The binder covers a loop-rich surface of a bacterial TfoX family protein, where aromatic side chains, methionines and prolines lie alongside acidic and basic residues. It is a nanobody, and it reaches this surface mainly through its three variable loops, CDR1, CDR2 and CDR3.

Target sequence: MLTPEAVERLLATLNAARPVASRKMFGGVGLYCDGAFFGVIDDDLLYLKSDAETDPTYDGEDAAPWVLPQGPMPYRQIVPAILADSEKLGERIDMAVEIWRRKNAKKKPRQGK

Starting nanobody: QVQLQESGGGLVQAGGSLRLSCAASERISSLFMTGWFRQGPGKEREFAAAIYPALEDDYYADSVKGRFTISRDNDKNTVYLQMNSLKPDDTAVYYCAAQYAYYSEDTGKKEFIFYWGQGTQVTVSS

Here is the predicted structure of the unmutated complex.
Amino acid sequence: MLTPEAVERLLATLNAARPVASRKMFGGVGLYCDGAFFGVIDDDLLYLKSDAETDPTYDGEDAAPWVLPQGPMPYRQIVPAILADSEKLGERIDMAVEIWRRKNAKKKPRQGK
Amino acid sequence: QVQLQESGGGLVQAGGSLRLSCAASERISSLFMTGWFRQGPGKEREFAAAIYPALEDDYYADSVKGRFTISRDNDKNTVYLQMNSLKPDDTAVYYCAAQYAYYSEDTGKKEFIFYWGQGTQVTVSS
Repeated sequence: MLTPEAVERLLATLNAARPVASRKMFGGVGLYCDGAFFGVIDDDLLYLKSDAETDPTYDGEDAAPWVLPQGPMPYRQIVPAILADSEKLGERIDMAVEIWRRKNAKKKPRQGK
Repeated sequence: QVQLQESGGGLVQAGGSLRLSCAASERISSLFMTGWFRQGPGKEREFAAAIYPALEDDYYADSVKGRFTISRDNDKNTVYLQMNSLKPDDTAVYYCAAQYAYYSEDTGKKEFIFYWGQGTQVTVSS
């Protein structure tokens, strides 16, 4: 479920922490910061990329994974306490962006220019 | 509506490799997910690996991480599964799957549609 008002509030909260662009996608909202896809809004909840390095932080908060019919995805809910703390939210965005960058670190070299 | 055709299955010795292909009737980028599920003898069908174009990410089941690599050729609307270090437990029918997801204004909910290929047998002998 995507409530336009809830999505708008989440985007405002995200943008207070970091510059965030958004894009509708397949029944949800995809989130970008500095060109990196870092998270989704689904069912009016915010989920950010997570991996083995960052999972322990989310486990300490009982942050739920993003679950699809095929199973849980490597994304974790941003719980209300973190949403309310712009500095912490910014750190979580940075963590998710770093995951994207590690997977996409190699750019093609610029051709002789 | 999406048609999927798998190929590349066969018999291989433990430790060997195979590459599966799945040709889709649509561009991979117009699907939420394209990937592979597998069903071993007497087991339920389980997720193995998939590409999620909109998420700019690939995902693997724990049982295949580090051994299987998913990739795509957008010009051919094809997804590949490179399977290395194969084990007898990898013996299964491998199904290509595609998933479309959309928000239904009629129900107010996100809905998923799955499309399945016919399957290709992979047999890993001791």

Numbering is sequential along each chain, not by an antibody scheme, and residues are the binder's unless marked as the target's. Each round edits the working design, the best one so far. All structures and outcomes here are computed predictions about the interface, not measurements.

## Round 1

Problem: How does the starting design respond to L55Y/A101V/G108A, which enlarges one CDR2 residue and two in CDR3?

Solution: It scores far below the start, which stays the working design. L55 normally rests against target M25, F37 and W66, and A101 against target F26, while G108 grazes target M1. The variant cannot be placed reliably, so crowding is only a guess.

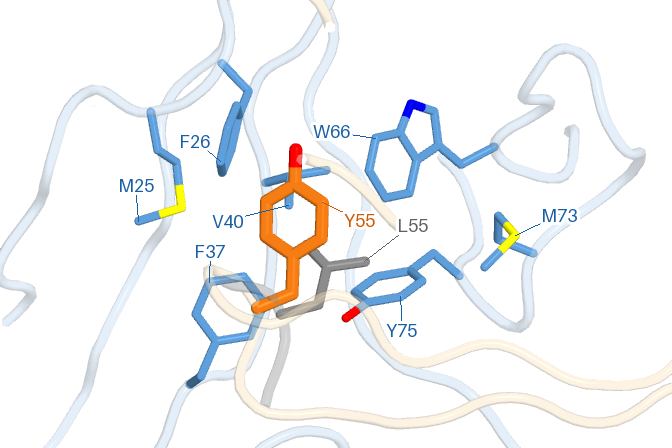
L55Y near target M25, F37 and W66, with the old side chain gray, the new one orange and target residues blue. Only one of the repeated predictions is pictured each time, with dashes for its possible hydrogen bonds; the description keeps to bonds found in a majority of the models.

## Round 2

Problem: What does a positive charge in CDR3, Y103R, do?

Solution: The edit scores above the start and is carried forward. Arginine keeps tyrosine's contacts with target M1 and G27, adding a hydrogen bond to the target G27 backbone and salt bridges to target D42 and D43. Pairing with this acidic patch probably explains the gain.

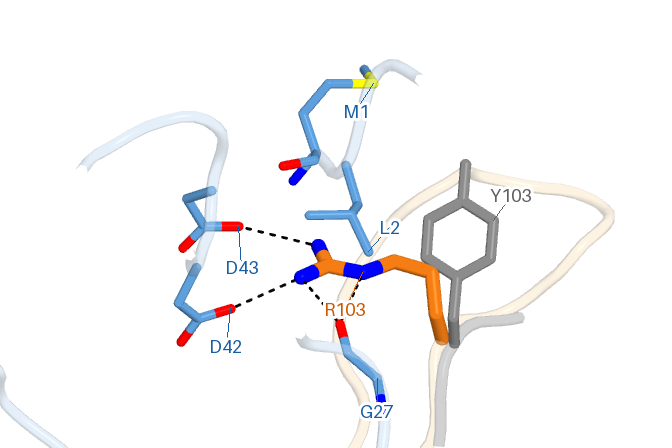
Y103R beside target M1, G27, D42 and D43.

## Round 3

Problem: What happens when F112L replaces a CDR3 ring with leucine?

Solution: It is computed to be strongly unfavorable. F112 lies against target L68 and P69, but leucine reaches only the proline. A54 and Y100 also lose target F26, and R103 its bridge to target D43, suggesting that the ring helps seat the wider interface.

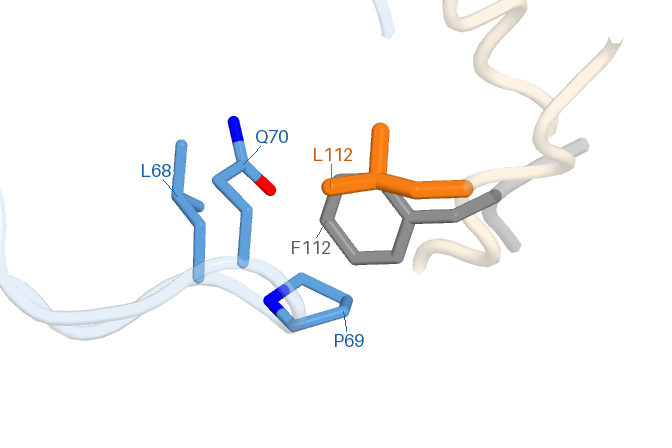
F112L with target L68, P69 and Q70.

## Round 4

Problem: How does L31S, a small polar substitution in CDR1, fare?

Solution: It scores far below the working design. Both side chains merely brush target F26, so direct contacts do not explain this. E56 loses its hydrogen bond to target W100, and Y100 its packing against target F26; perhaps leucine supports the binder's loop shape.

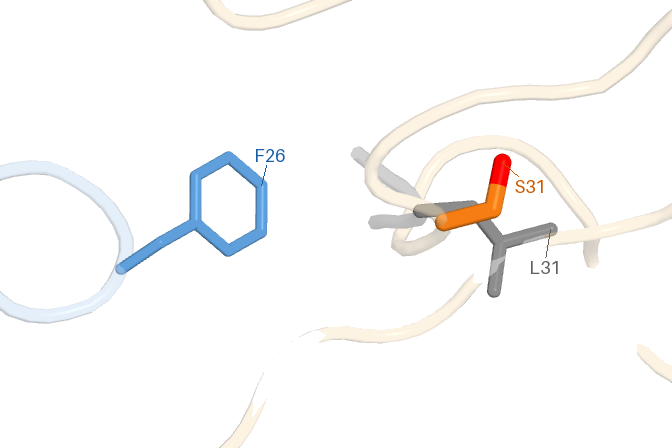
L31S near target F26.

## Round 5

Problem: What comes of enlarging a CDR1 ring with F32W?

Solution: The variant scores below the working design. Tryptophan keeps phenylalanine's contacts with target F26 and L68 and adds target M25 and W66. Elsewhere, some contacts form, but Y100 stops packing against target F26 and K110 against target D42. The larger ring may displace its neighbors.

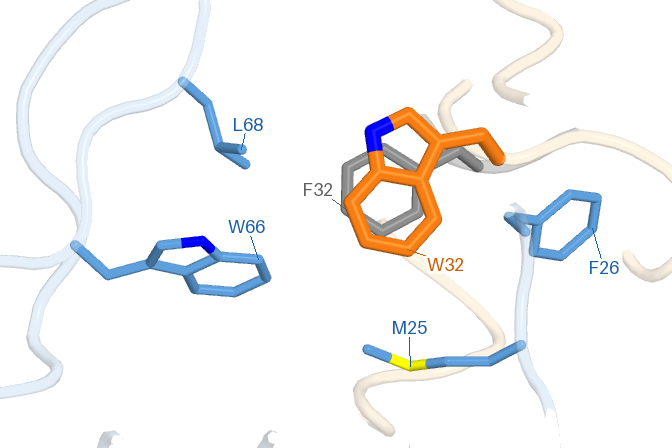
F32W among target M25, F26, W66 and L68.

## Round 6

Problem: What if Y100D trades a CDR3 aromatic for an acid?

Solution: It scores about level with the working design and is not kept. Tyrosine leans on target F26, whereas aspartate hardly reaches it, so that contact appears dispensable.

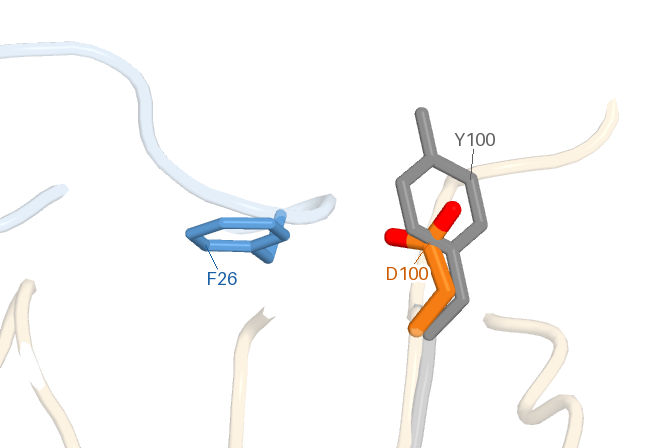
Y100D beside target F26.

## Round 7

Problem: How does S30K/Y59L/F112Y, one edit in each CDR, compare?

Solution: The trio is computed to be favorable and joins Y103R in the working design. Position 30 still only skims target F26. L59 keeps tyrosine's packing against target M73 and P74 but gives up a hydrogen bond to target Y75. Y112 preserves the ring against target L68 and P69. These contacts do not explain the gain, and no single edit can claim it.

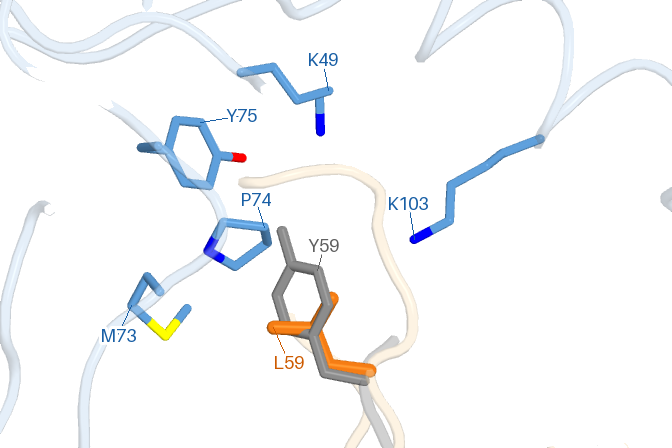
Y59L with target M73, P74 and Y75.

## Round 8

Problem: What follows from K30D/L31I/Y52G, across CDR1 and CDR2?

Solution: The result scores far below the working design. Positions 30 and 31 remain peripheral, but glycine loses Y52's hydrogen bond to target Q70 and its packing against target M73. The binder shifts, and A54, L55 and E56 each lose a contact. The missing tyrosine is a plausible cause, though not an isolated one.

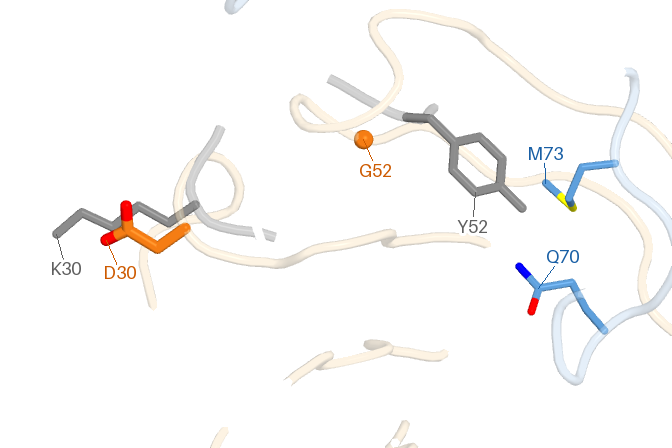
Y52G and K30D, shown with target Q70 and M73.

## Round 9

Problem: Where does Y52I/G108A/K110Y, in CDR2 and CDR3, land?

Solution: It is computed to be strongly unfavorable. The edits remove both Y52, the partner of target Q70 and M73, and the charge that pairs K110 with target D42. Either loss could matter, but there is no dependable model of the new complex to inspect.

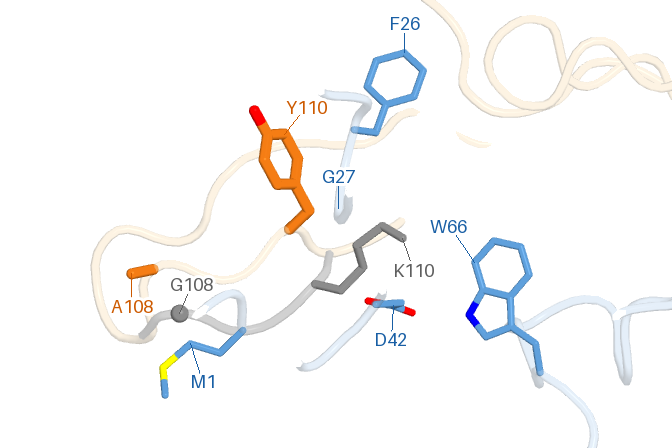
K110Y and G108A near target M1, G27 and D42.

## Round 10

Problem: What is the effect of an aromatic ring in CDR3 through Q99F?

Solution: It scores below the working design. Glutamine's hydrogen bond to target Q70 gives way to packing against target L68, while L55 loses target Y75 and F114 loses target Q70. A polar partner seems to suit this spot better.

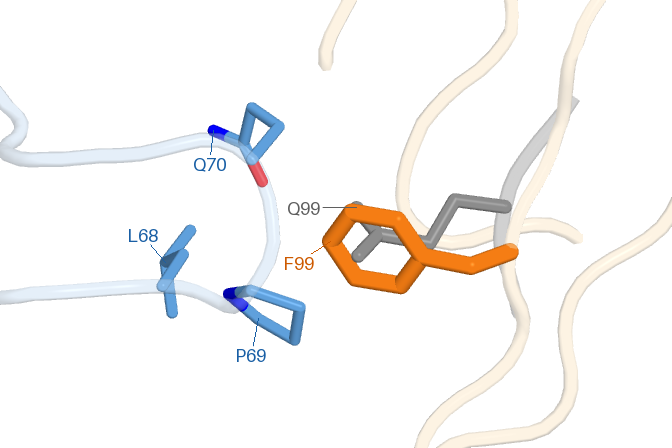
Q99F beside target L68, P69 and Q70.

## Round 11

Problem: And an acid at the same position, Q99E?

Solution: This is computed to be roughly neutral, and Q99 stays. Glutamate retains the hydrogen bond to target Q70, although F114 loses its contact there. With round 10, this suggests that the bond matters more than the charge.

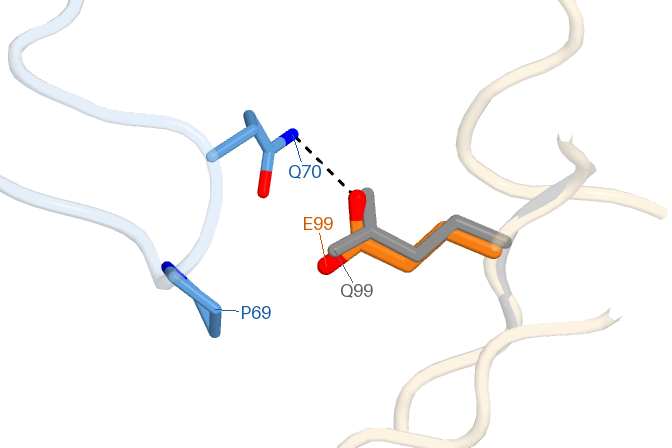
Q99E beside target P69 and Q70.

## Round 12

Problem: How does CDR2 take a polar ring with L55H?

Solution: The edit is computed to be unfavorable. Leucine touches target M25, F37, W66 and Y75. Histidine keeps only target F37 and W66, adding a backbone hydrogen bond with target K49. Its neighbors E56 and D57 gain hydrogen bonds too, but these apparently cannot offset the lost hydrophobic fit.

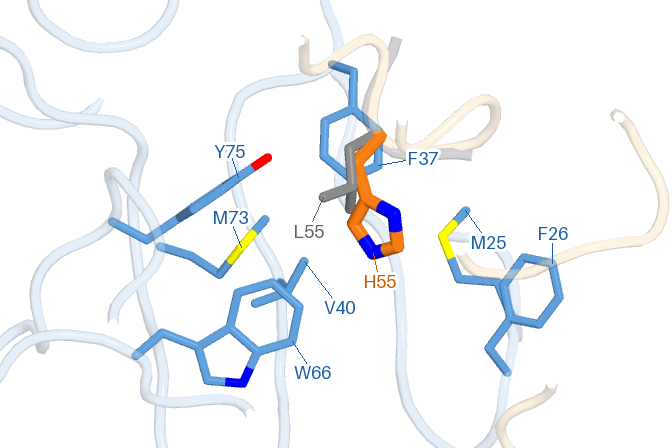
L55H among target M25, F37, W66 and Y75.

## Round 13

Problem: What does Y52V/R103T/K110R, spanning CDR2 and CDR3, bring?

Solution: It scores far below the working design. R110 maintains the salt bridge to target D42, but T103 loses arginine's bridges to target D42 and D43. V52 makes no lasting contact where tyrosine met target Q70 and M73. Both shortened side chains may contribute.

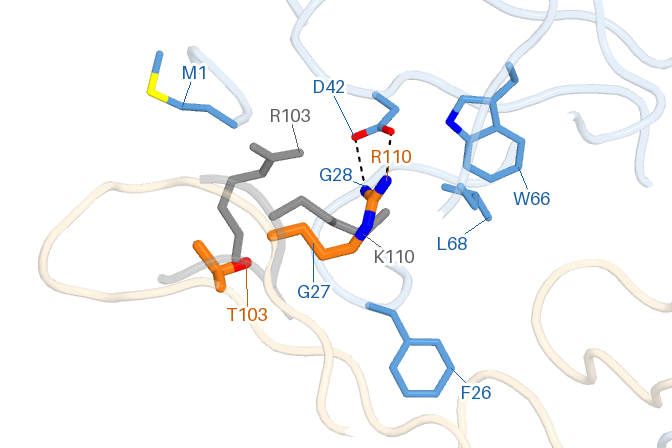
K110R and R103T with target M1, G27 and D42.

## Round 14

Problem: What if R103Y restores the original CDR3 tyrosine in the current background?

Solution: The reversal scores below the working design. Tyrosine still contacts target M1, L2 and G27, but both salt bridges and the backbone hydrogen bond disappear. That points to polar interactions as arginine's advantage.

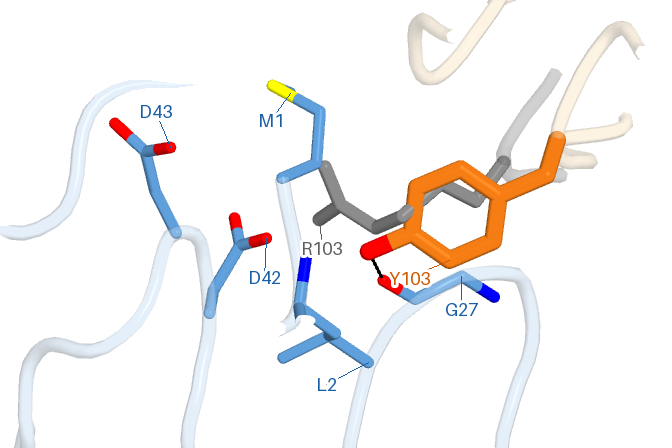
R103Y near target M1, L2, G27, D42 and D43.

## Round 15

Problem: How does L31I/Y102S/G108F, in CDR1 and CDR3, turn out?

Solution: It is computed to be unfavorable. Positions 31 and 102 make only glancing contact before and after. F108 now settles against target M1, which glycine just grazed, while F114 loses target Q70. The contacts offer no clear explanation.

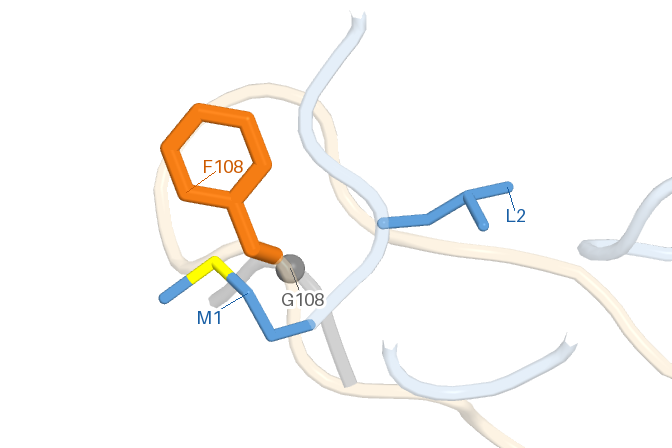
G108F beside target M1 and L2.

## Round 16

Problem: What does reversing a CDR3 charge with R103E do?

Solution: Glutamate scores below arginine. It loses the bridges to target D42 and D43 and scarcely meets target L2 and G27. An acid is probably a poor match for a patch that is already negative.

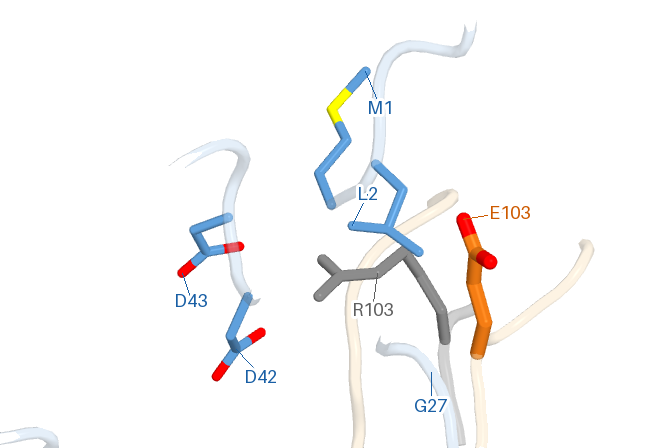
R103E near target L2, G27, D42 and D43.

## Round 17

Problem: How does a larger hydrophobic side chain in CDR2, L55W, compare?

Solution: It scores far below the working design. Tryptophan retains target F37 and W66 and reaches target V40, but gives up target M25 and Y75. E56 also comes away from target F37. Shape seems to count here as well as hydrophobicity.

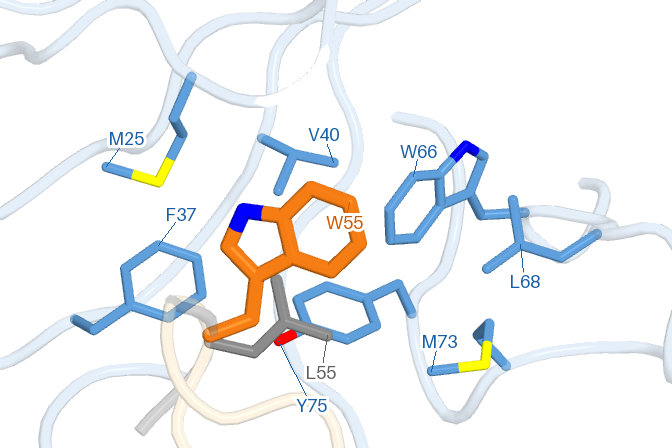
L55W among target M25, F37, V40, W66 and Y75.

## Round 18

Problem: What results from L31V/D57Y/Y112V, spread over all three CDRs?

Solution: The combination is computed to be strongly unfavorable. Y57 trades aspartate's salt bridges with target K49 and K103 for packing against target M73 and P74. V112 lets go of target L68 and P69, position 31 stays peripheral, and the binder shifts. The lost charge and lost ring are both suspects, and V31 cannot be excluded.

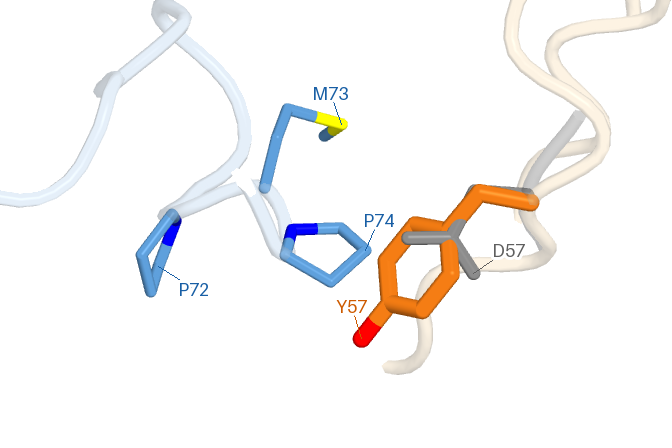
D57Y near target P72, M73 and P74, with the old binder laid onto the new pose.

## What the target wants

The best design is the one from round 7, S30K/Y59L/Y103R/F112Y. It scores far above the start, and its interface is predicted with confidence.

Final nanobody: QVQLQESGGGLVQAGGSLRLSCAASERISKLFMTGWFRQGPGKEREFAAAIYPALEDDLYADSVKGRFTISRDNDKNTVYLQMNSLKPDDTAVYYCAAQYAYRSEDTGKKEYIFYWGQGTQVTVSS

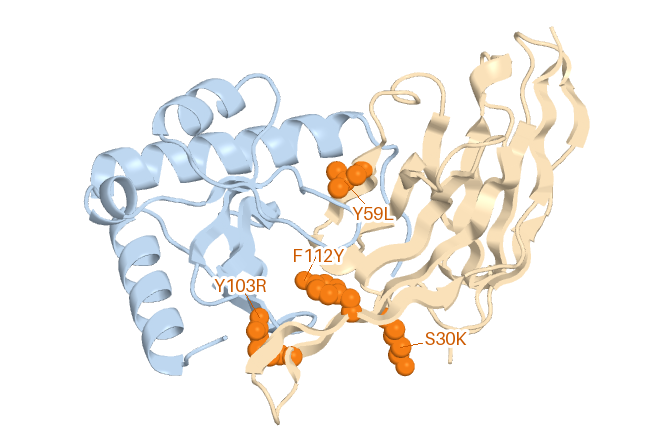
The final complex, with the target pale blue, the binder pale orange and side chains that differ from the start as orange spheres.

The predictions favor matching charges on both sides of a hydrophobic center. The clearest case is R103 facing target D42 and D43. K110 also pairs with target D42, and D57 with target K49 and K103, though those two were changed only alongside other edits.

For packing, they favor leucine at 55 against target M25, F37, W66 and Y75, phenylalanine at 32 against target F26 and L68, and an aromatic ring at 112 across target L68 and P69. Target Q70 appears best served by hydrogen bonds from Y52 and from glutamine or glutamate at 99.

The predictions argue against rings at 55 or 99, tryptophan at 32, smaller side chains at 52 or 112, and removing the positive charge at 103. They also favor keeping L31, even though it hardly meets the target.